# Fitting a helical minibinder to the strands and loops of an L,D-transpeptidase

A protein surface made of β-strands and loops poses a mixed chemical problem. Its nonpolar side chains need a close-fitting cover, while its hydroxyls, charges and exposed backbone groups need partners to replace the water that a binder pushes away. The site here was such a surface, on an L,D-TPase catalytic domain-containing protein from Alphaproteobacteria.

The target sequence, which may be one domain of that protein: MVNLVLTSPTTLMFGTKEYPCATGLGGIKEAKVEGDKATPAGIFGLRYIFYRPDKVETAPSNRLSCRQLTKNDGWCDDPKDPRYNNHIRLPYHARHEKLWREEDDVYDIIVVTTHNSMPVIPNNGSAIFLHVARENYVPTEGCIALSKPDLLEILKGVVPSTQLIVPKL

The starting design, a minibinder of 87 residues: QRAGFKLTPKAERLFERLLRILAKMPKGEMKIVVKAILTAFVYEEAGREADPEVIDAIVDALVEALDEGKTPEEALERMKEKIKELQ

The predicted pose of the binder on its target:
């Protein structure tokens, strides 16, 4: 069984292979808060995958649950809302992200992690995903981002027990 | 029977490079990261997971060397020696 291990702010290992990545502009923090742009330190599971059916030909994994994104999918990032750090359907009354992006490809593939879930703690951060990197791997708002080819390669090998290990670097 | 594996030259070069970074981590975090990486290399070579107690002993030997101030090269040699001891 192989895991994902962040070995530097720009390197993510899966098994024995190293992949370039981007992490949060705010660095790696154990006690992250909403909006601090930090990637949380900890050990997390992988829950399920969203993908753009118009940009990703087939489901990225046959081991994790994959869901096709629609224009009505969002993610609540309002710390005061009961659905904080959960998937929501649009239109939605509280602060949120739209997951179907028109301006870039970063959410062509979204891997939802267990960060700040079961239970969700208000203001401890939201929407910490693995997703597609911007050109030149510019820093994220806290997610871990990889090129689309690398992320697709990794997702073929992940299983429900795969962990994402983010040490305090 | 206990260890049943060796580090390939590829694994040795990777650990040597990573240990410079990992040595700056708190000891507990270092153990977690090294254990995850070593487990992956053993699985790749042997096609099966190693005995957790064997993995822990090897990780402890490596981390102890780094705590003593050994260079990455010296710590890797300590790790290799421990693997041989557990053959």
């Amino acid at each position: 069984m192989v895991n994902l291990v962040l070995t530097s702010p720009t390197t993510l290992m899966f098994g024995t292979k190293e992949y370039p990545c981007a992490t949060g502009l705010g660095g790696i923090k154990e006690a992250k808060v909403e909006g601090d742009k930090a990637t949380p330190a900890g050990i997390f599971g992988l829950r399920y995958i969203f993908y753009r059916p118009d940009k990703v030909e087939t489901a990225p994994s046959n081991r994790l649950s994959c869901r096709q994104l629609t224009k009505n999918d969002g993610w609540c990032d309002d710390p005061k809302d009961p659905r904080y750090n959960n998937h929501i359907r649009l239109p939605y009354h509280a602060r949120h992200e739209k997951l179907w992006r028109e301006e870039d490809d970063v959410y062509d593939i979204i891997v939802v992690t267990t960060h700040n879930s079961m239970p969700v703690i208000p203001n401890n951060g939201s929407a910490i995903f693995l997703h597609v990197a911007r050109e030149n791997y510019v820093p994220t708002e806290g997610c871990i981002a990889l090129s689309k080819p690398d992320l697709l390669e990794i997702l073929k090998g992940v299983v429900p027990s795969t962990q994402l290990i983010v040490p305090k670097l | 029977q206990r260890a049943g594996f060796k580090l390939t030259p590829k694994a040795e070069r990777l650990f040597e490079r990573l240990l410079r970074i990992l040595a700056k981590m708190p000891k507990g975090e270092m153990k977690i990261v090294v254990k995850a990486i070593l487990t992956a290399f053993v699985y790749e070579e042997a096609g099966r997971e190693a005995d957790p107690e064997v993995i822990d002993a090897i990780v402890d030997a490596l981390v102890e060397a780094l705590d003593e101030g050994k260079t990455p090269e010296e710590a890797l040699e300590r790790m290799k020696e421990k693997i041989k001891e557990l053959q």

Every structure and outcome described here was computed, and none was measured.

In the starting model, the binder's first helix laid Leu14 and Leu18 across the target's strands, while its Arg17 formed a salt bridge with target Glu18. Binder Met25, in a loop, joined Glu29 and Val33 of the second helix at the target's Pro167 and Lys168. That helix continued over target Met13, Gly15 and Thr16, and the following loop reached target Met1.

At each step, a script made one or more substitutions in the template, meaning the best design so far.

## Step 1: E49D

Binder Glu49, in the loop after helix 2, hydrogen-bonded to the backbone of target Met1. Aspartate kept the charge on a side chain one carbon shorter.

The variant was strongly disfavored by the calculation, and the template stayed. The model could not place the binder reliably. Shorter reach may have mattered in this particular background, but there were no trustworthy contacts to confirm it.

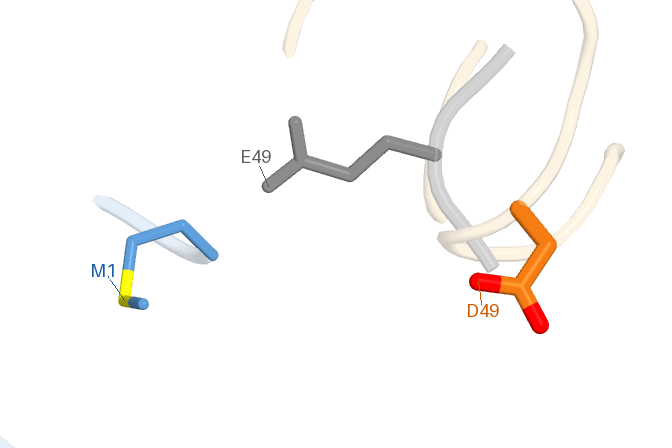
E49D beside target Met1, with the variant overlaid on the earlier pose, the old side chain in gray, the new one in orange and the target in blue. These views use one predicted model apiece and draw its polar contacts as dashes; a bond that most other predictions lack is treated as absent in the text.

## Step 2: L14F + A36M + E44N + E49P

Binder Leu14 rested on target Met13 and Glu18, and Ala36 in helix 2 grazed target Val5 and Ile165. The binder's Glu44 and Glu49 hydrogen-bonded to target Thr16 and the Met1 backbone, respectively.

This set came out far behind in the prediction, with no dependable docking. Proline cannot reproduce glutamate's side-chain hydrogen bond, and phenylalanine and methionine added bulk, but the blame could not be assigned to any one change.

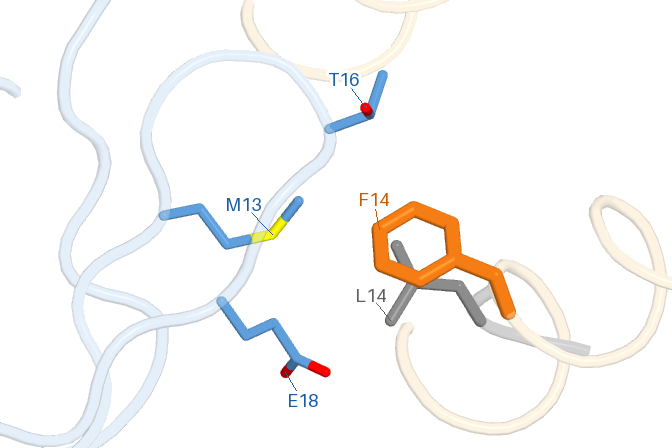
L14F overlaid on the earlier pose, with target Met13, Thr16 and Glu18.

## Step 3: F41H

Phe41, in binder helix 2, lay against target Thr16. Histidine offered a smaller, more polar ring.

The variant underperformed badly in silico and was dropped. Its position on the target was uncertain. Perhaps the starting interface was too marginal to give up any nonpolar surface.

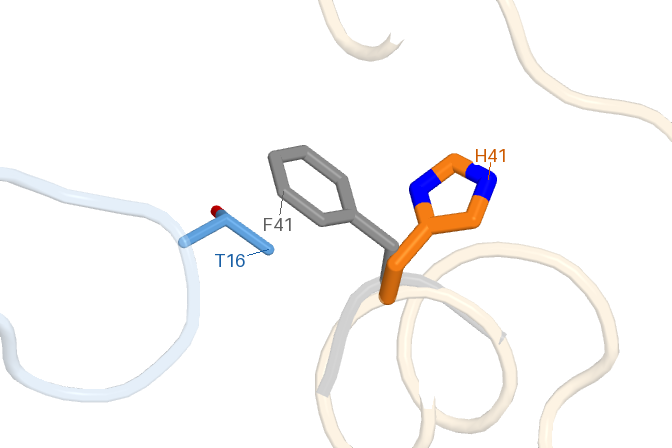
F41H near target Thr16, superimposed on the earlier pose.

## Step 4: I21Q + A40G + V63I

In the binder, Ile21 of helix 1 only brushed target Thr7, Ala40 of helix 2 sat against target Gly15, and Val63 of helix 3 had no regular partner on the target.

The combination was favored by the calculation and became the template. Gln21 hydrogen-bonded to the backbone of target Thr7, a job that an amide can do and a hydrocarbon cannot. Gly40 only skimmed target Met1 and Val2. Elsewhere, binder Glu29 gained a hydrogen bond to the target's Lys168 backbone, and binder Tyr43 and Glu44 settled against target Val2 and Gly15, respectively. Removing the alanine methyl may have let helix 2 sit closer, although the three effects were not separated.

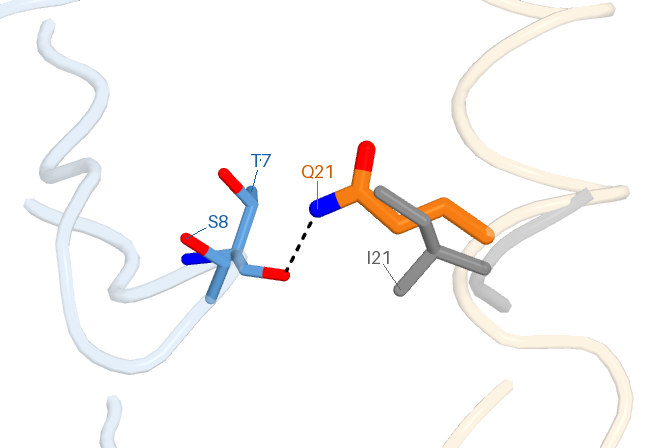
I21Q with target Thr7 and Ser8.

## Step 5: Q21H

Histidine, another side chain capable of hydrogen bonding, replaced the binder glutamine that reached the backbone of target Thr7.

By the model, this design was less likely to bind, so Gln21 stayed. His21 made no lasting contact, and binder Met25 came away from target Pro167. The rigid ring probably could not present a polar atom where the flexible amide had.

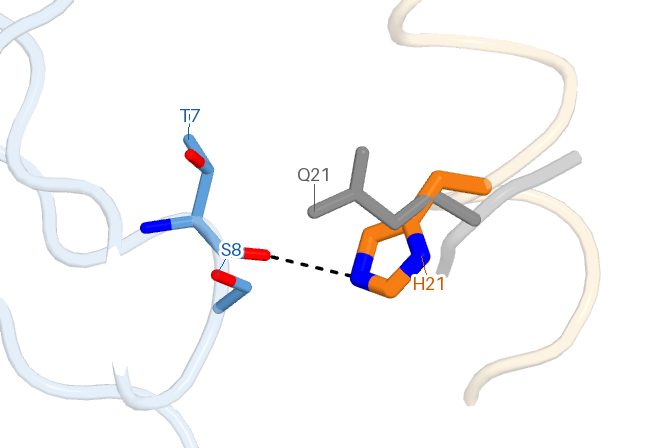
Q21H with target Thr7 and Ser8.

## Step 6: L18Q + F41M + Y43R

All three binder residues supplied packing: Leu18 against target Thr7 and Met13, Phe41 against target Met13, Gly15 and Thr16, and Tyr43 in helix 2 against target Met1 and Val2.

The change was computed to be highly unfavorable and was discarded. No convincing complex emerged. Putting an amide and a charge against largely nonpolar partners was a plausible cause, though the individual costs remained unknown.

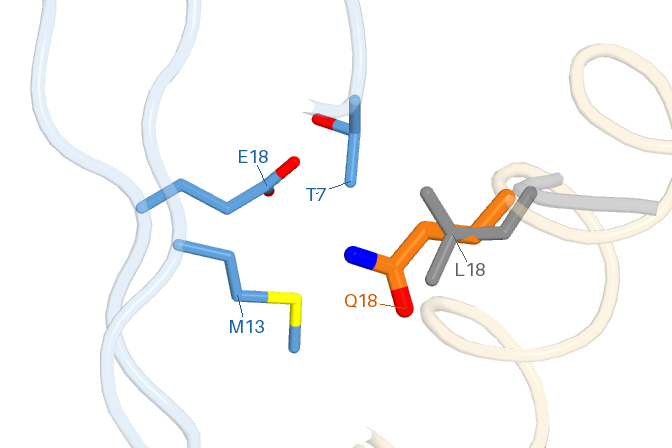
L18Q laid onto the earlier pose, with target Thr7, Met13 and Glu18.

## Step 7: Y43E + I58V + I63V

Binder Tyr43 covered target Met1 and Val2. Ile58 and Ile63, in binder helix 3, had no persistent contact with the target, and each lost a carbon.

The variant fell far behind in the prediction, without a reliable binding mode, and the template stood. Glutamate seems a poor replacement for a ring on a greasy patch, but trimming the isoleucines could also have loosened the binder's own fold.

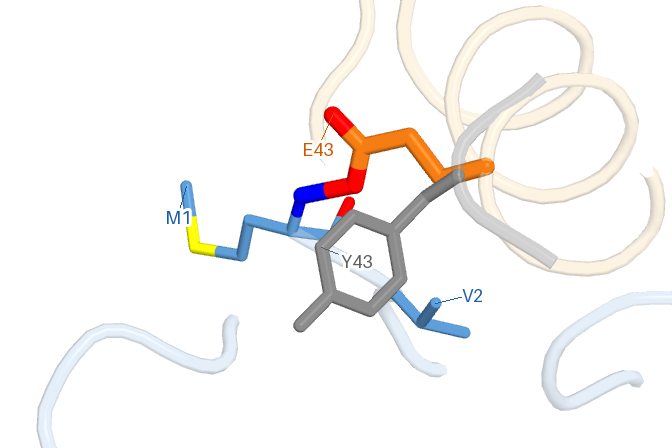
Y43E with target Met1 and Val2.

## Step 8: Q21Y

Binder Gln21, the partner of the target's Thr7 backbone, was exchanged for tyrosine.

This underperformed in silico, and glutamine was retained. Like histidine, Tyr21 found no stable contact. Both rings lost the backbone hydrogen bond, suggesting that the position needed a polar group with the right reach and flexibility.

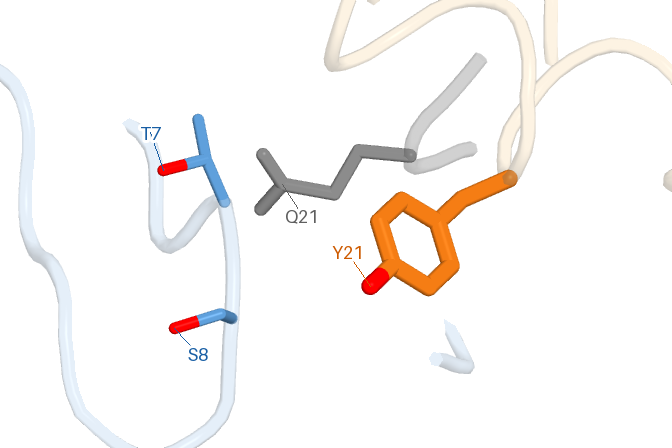
Q21Y with target Thr7 and Ser8.

## Step 9: F41H

The substitution from step 3 was now made in the step 4 template, where binder Phe41 touched target Met13, Gly15 and Thr16.

It came out ahead in the prediction and was carried forward. His41 leaned on target Thr16 alone. Binder Leu14 also picked up that threonine, while binder Glu44 lost its packing against target Gly15. These contacts did not readily explain the gain. The interface formed in step 4 may have made phenylalanine's broader coverage dispensable. Either way, the same substitution had opposite outcomes in two backgrounds.

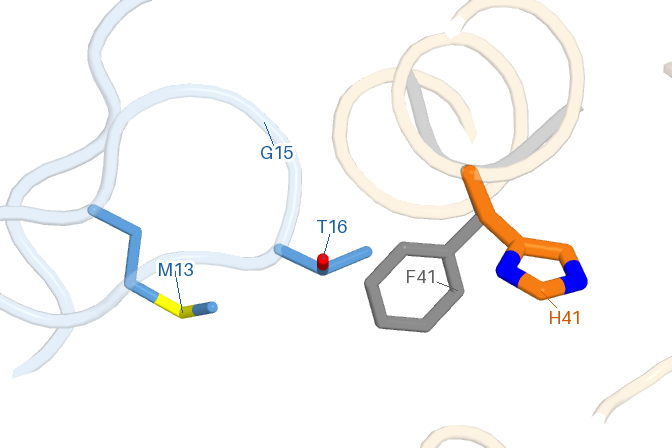
F41H with target Met13, Gly15 and Thr16.

## Step 10: T39F

Thr39, in binder helix 2, made only glancing contact with target Met1. Phenylalanine put a large hydrophobic ring in its place.

The calculation disfavored it, and threonine stayed. Phe39 did not engage the target consistently, so it probably added exposed nonpolar surface with nothing in return.

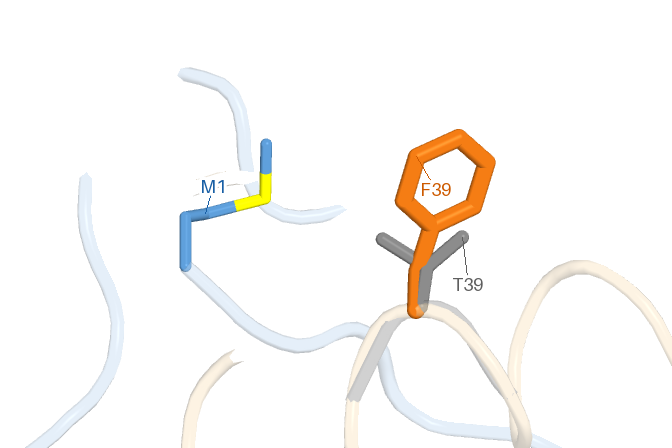
T39F near target Met1.

## Step 11: E29S + E44Q + E49I

Three binder glutamates lost their charge. Each had both packed against and hydrogen-bonded to a target residue: Glu29 to the Lys168 backbone, Glu44 to the side chain and backbone of Thr16, and Glu49 to the Met1 backbone.

The result was much less likely to bind, by the model, and was not kept. Ser29 preserved its hydrogen bond but not its packing, Gln44 held only the side chain of target Thr16, and Ile49 disengaged. Binder Gln21 also lost its bond to target Thr7. A carboxylate can accept hydrogen bonds on two oxygens, which may explain why glutamine did only part of Glu44's job, but several anchors weakened together.

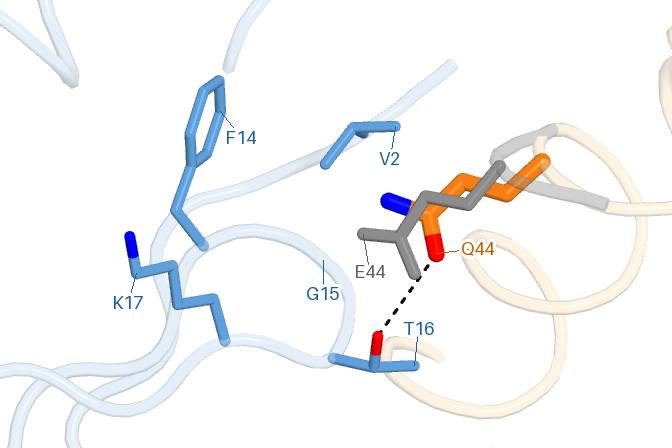
E44Q with target Val2, Phe14, Gly15, Thr16 and Lys17.

## Step 12: K6E + E49D + A57R

Binder Glu49 lay against target Met1 and bonded to its backbone. Lys6, in the binder's opening loop, and Ala57, in helix 3, had no sustained target contacts.

This set outperformed the template in silico and replaced it. Asp49 kept both interactions with target Met1, and binder Tyr43 regained packing on that methionine. Glu6 and Arg57 stayed out of the interface. Aspartate was therefore long enough here, despite step 1. The earlier substitutions or its two companions may have accommodated it, and it could not be credited alone.

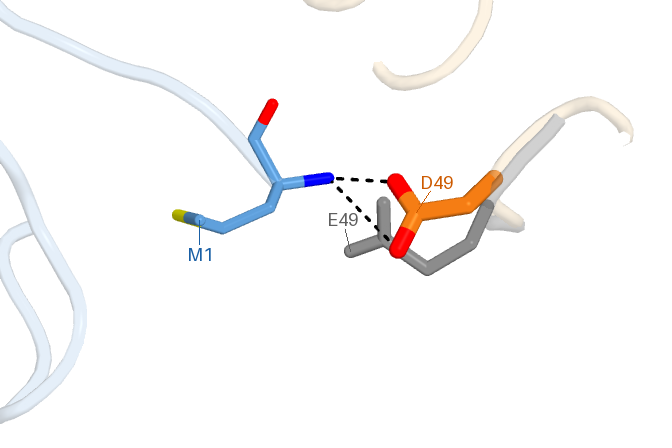
E49D with target Met1.

## Step 13: T39S

Serine removed a methyl group from binder Thr39, which sat at the fringe of target Met1.

The two designs came out about level in the prediction, so the template was unchanged. Ser39 had no regular target contact, and a salt bridge that the template made between binder Glu29 and target Lys168 disappeared. Neither the methyl nor that bridge appeared to matter much.

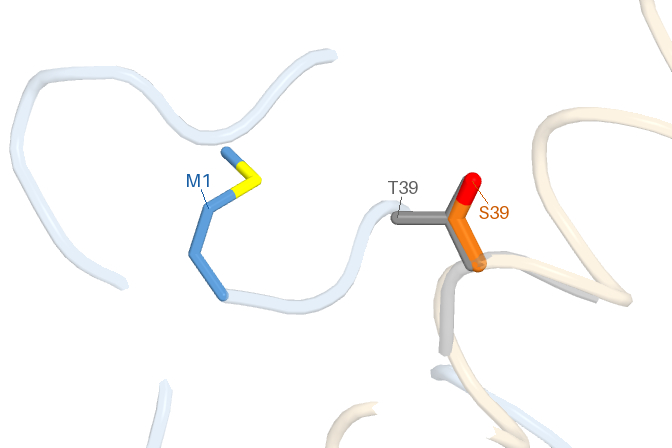
T39S near target Met1.

## Step 14: R2K

Arg2, in the binder's opening loop, lay outside the interface. Lysine preserved its positive charge.

The substitution was computed to be roughly neutral and was not adopted. Lys2 also stayed clear of the target, as expected for a conservative change at a remote position. Binder Ile32 gained packing against target Ile43 without evident benefit.

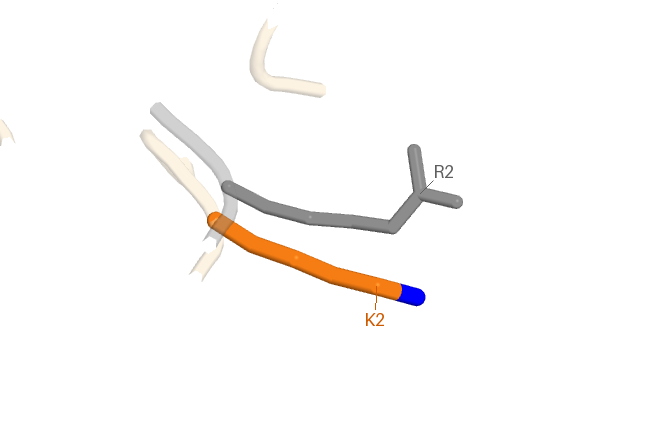
R2K, with no target residue close enough to be drawn.

## Step 15: L14H

Leu14, in binder helix 1, nestled against target Met13 and Thr16. Histidine exchanged its branched hydrocarbon for a flat, polar ring.

The calculation heavily disfavored this, and leucine remained. His14 lost target Met13 and scarcely reached Thr16, and the salt bridge from binder Glu29 to target Lys168 was gone too. Because that bridge had been lost harmlessly in step 13, the missing hydrophobic packing was the likelier cause.

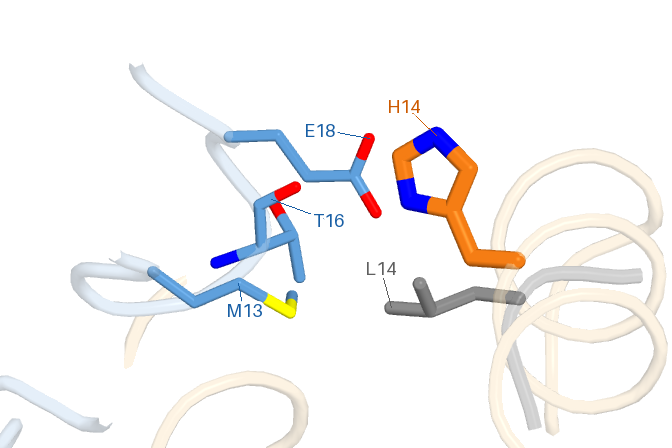
L14H with target Met13, Thr16 and Glu18.

## Step 16: L22M + E29G + I32E + E44D

Binder Leu22 in helix 1 lightly touched target Thr7 and Leu169, as Ile32 in helix 2 did target Ile43 and Ile165. Binder Glu29 held target Lys168 through packing, a backbone hydrogen bond and the salt bridge. Binder Glu44 covered target Gly15 and Thr16, bonding to the threonine's side chain and backbone.

The variant underperformed by a wide margin in silico and was set aside, with no credible placement on the target. Glycine may have destabilized the helix, Glu32 may have brought a charge too near two isoleucines, or Asp44 may have fallen short of its partner.

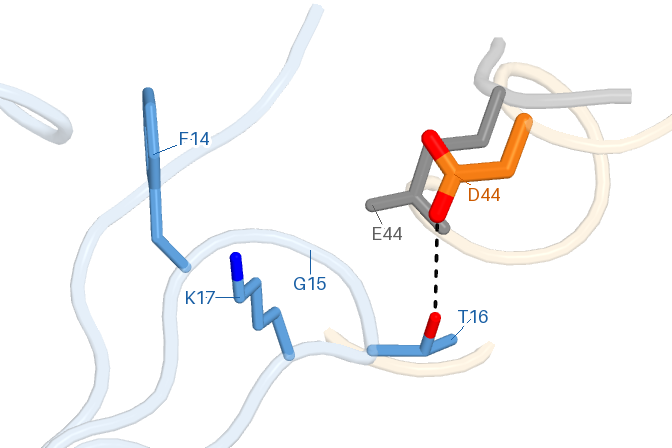
E44D with target Phe14, Gly15, Thr16 and Lys17.

## Step 17: K24G + K27L + A46K + D67A

None of these binder residues was in regular contact with the target. Lys24 lay in the loop after helix 1, Lys27 and Ala46 in helix 2, and Asp67 in helix 3.

The design was more likely to bind, by the model, and became the template. The new residues also stayed off the target, while binder Ile32 gained packing on target Ile43 and binder Glu29 lost its salt bridge. The Ile32 contact had brought no benefit in step 14, so contacts alone did not explain the result. Glycine may have eased the turn, and leucine and alanine may have supported the helices.

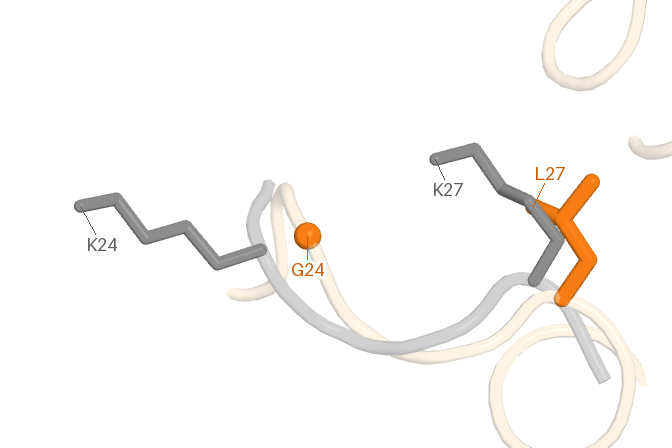
K24G and K27L, with no target residue near enough to be shown.

## What this target wants from a binder

The step 17 design was the best overall, finishing far ahead of the start in the prediction, with a confidently modelled interface. It carried K6E + I21Q + K24G + K27L + A40G + F41H + A46K + E49D + A57R + V63I + D67A.

Its sequence: QRAGFELTPKAERLFERLLRQLAGMPLGEMKIVVKAILTGHVYEEKGRDADPEVIDRIVDALIEALAEGKTPEEALERMKEKIKELQ

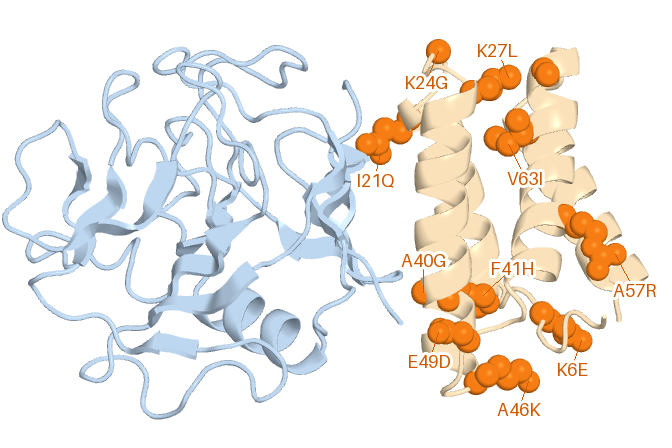
The whole final complex, with the target in pale blue, the binder in pale orange and side chains that differ from the start as orange spheres.

The predictions favored nonpolar cover for the target's strands. Binder Leu14, Leu18 and Ile37 gathered around target Met13, with the clearest evidence for leucine at position 14. Binder Ile32 met target Ile43 and Ile165, binder Val33 met target Val5 and shared Pro167 with binder Met25, and the ring of binder Tyr43 covered target Met1 and Val2.

They also favored polar side chains that reached the target's backbone: binder Gln21 to Thr7, Glu29 to Lys168, Glu44 to Thr16, and an acidic residue at 49 to Met1. Binder Arg17 kept its salt bridge with target Glu18 but was never varied, whereas the bridge to target Lys168 appeared dispensable.

The calculation argued against histidine at binder position 14, rings at 21 and phenylalanine at 39. It also disfavored combinations that put a charge at 43 or replaced Glu44. Histidine at 41 and aspartate at 49 were part of favored designs only after other positions had changed, so a substitution disfavored in one template can be worth trying again in another.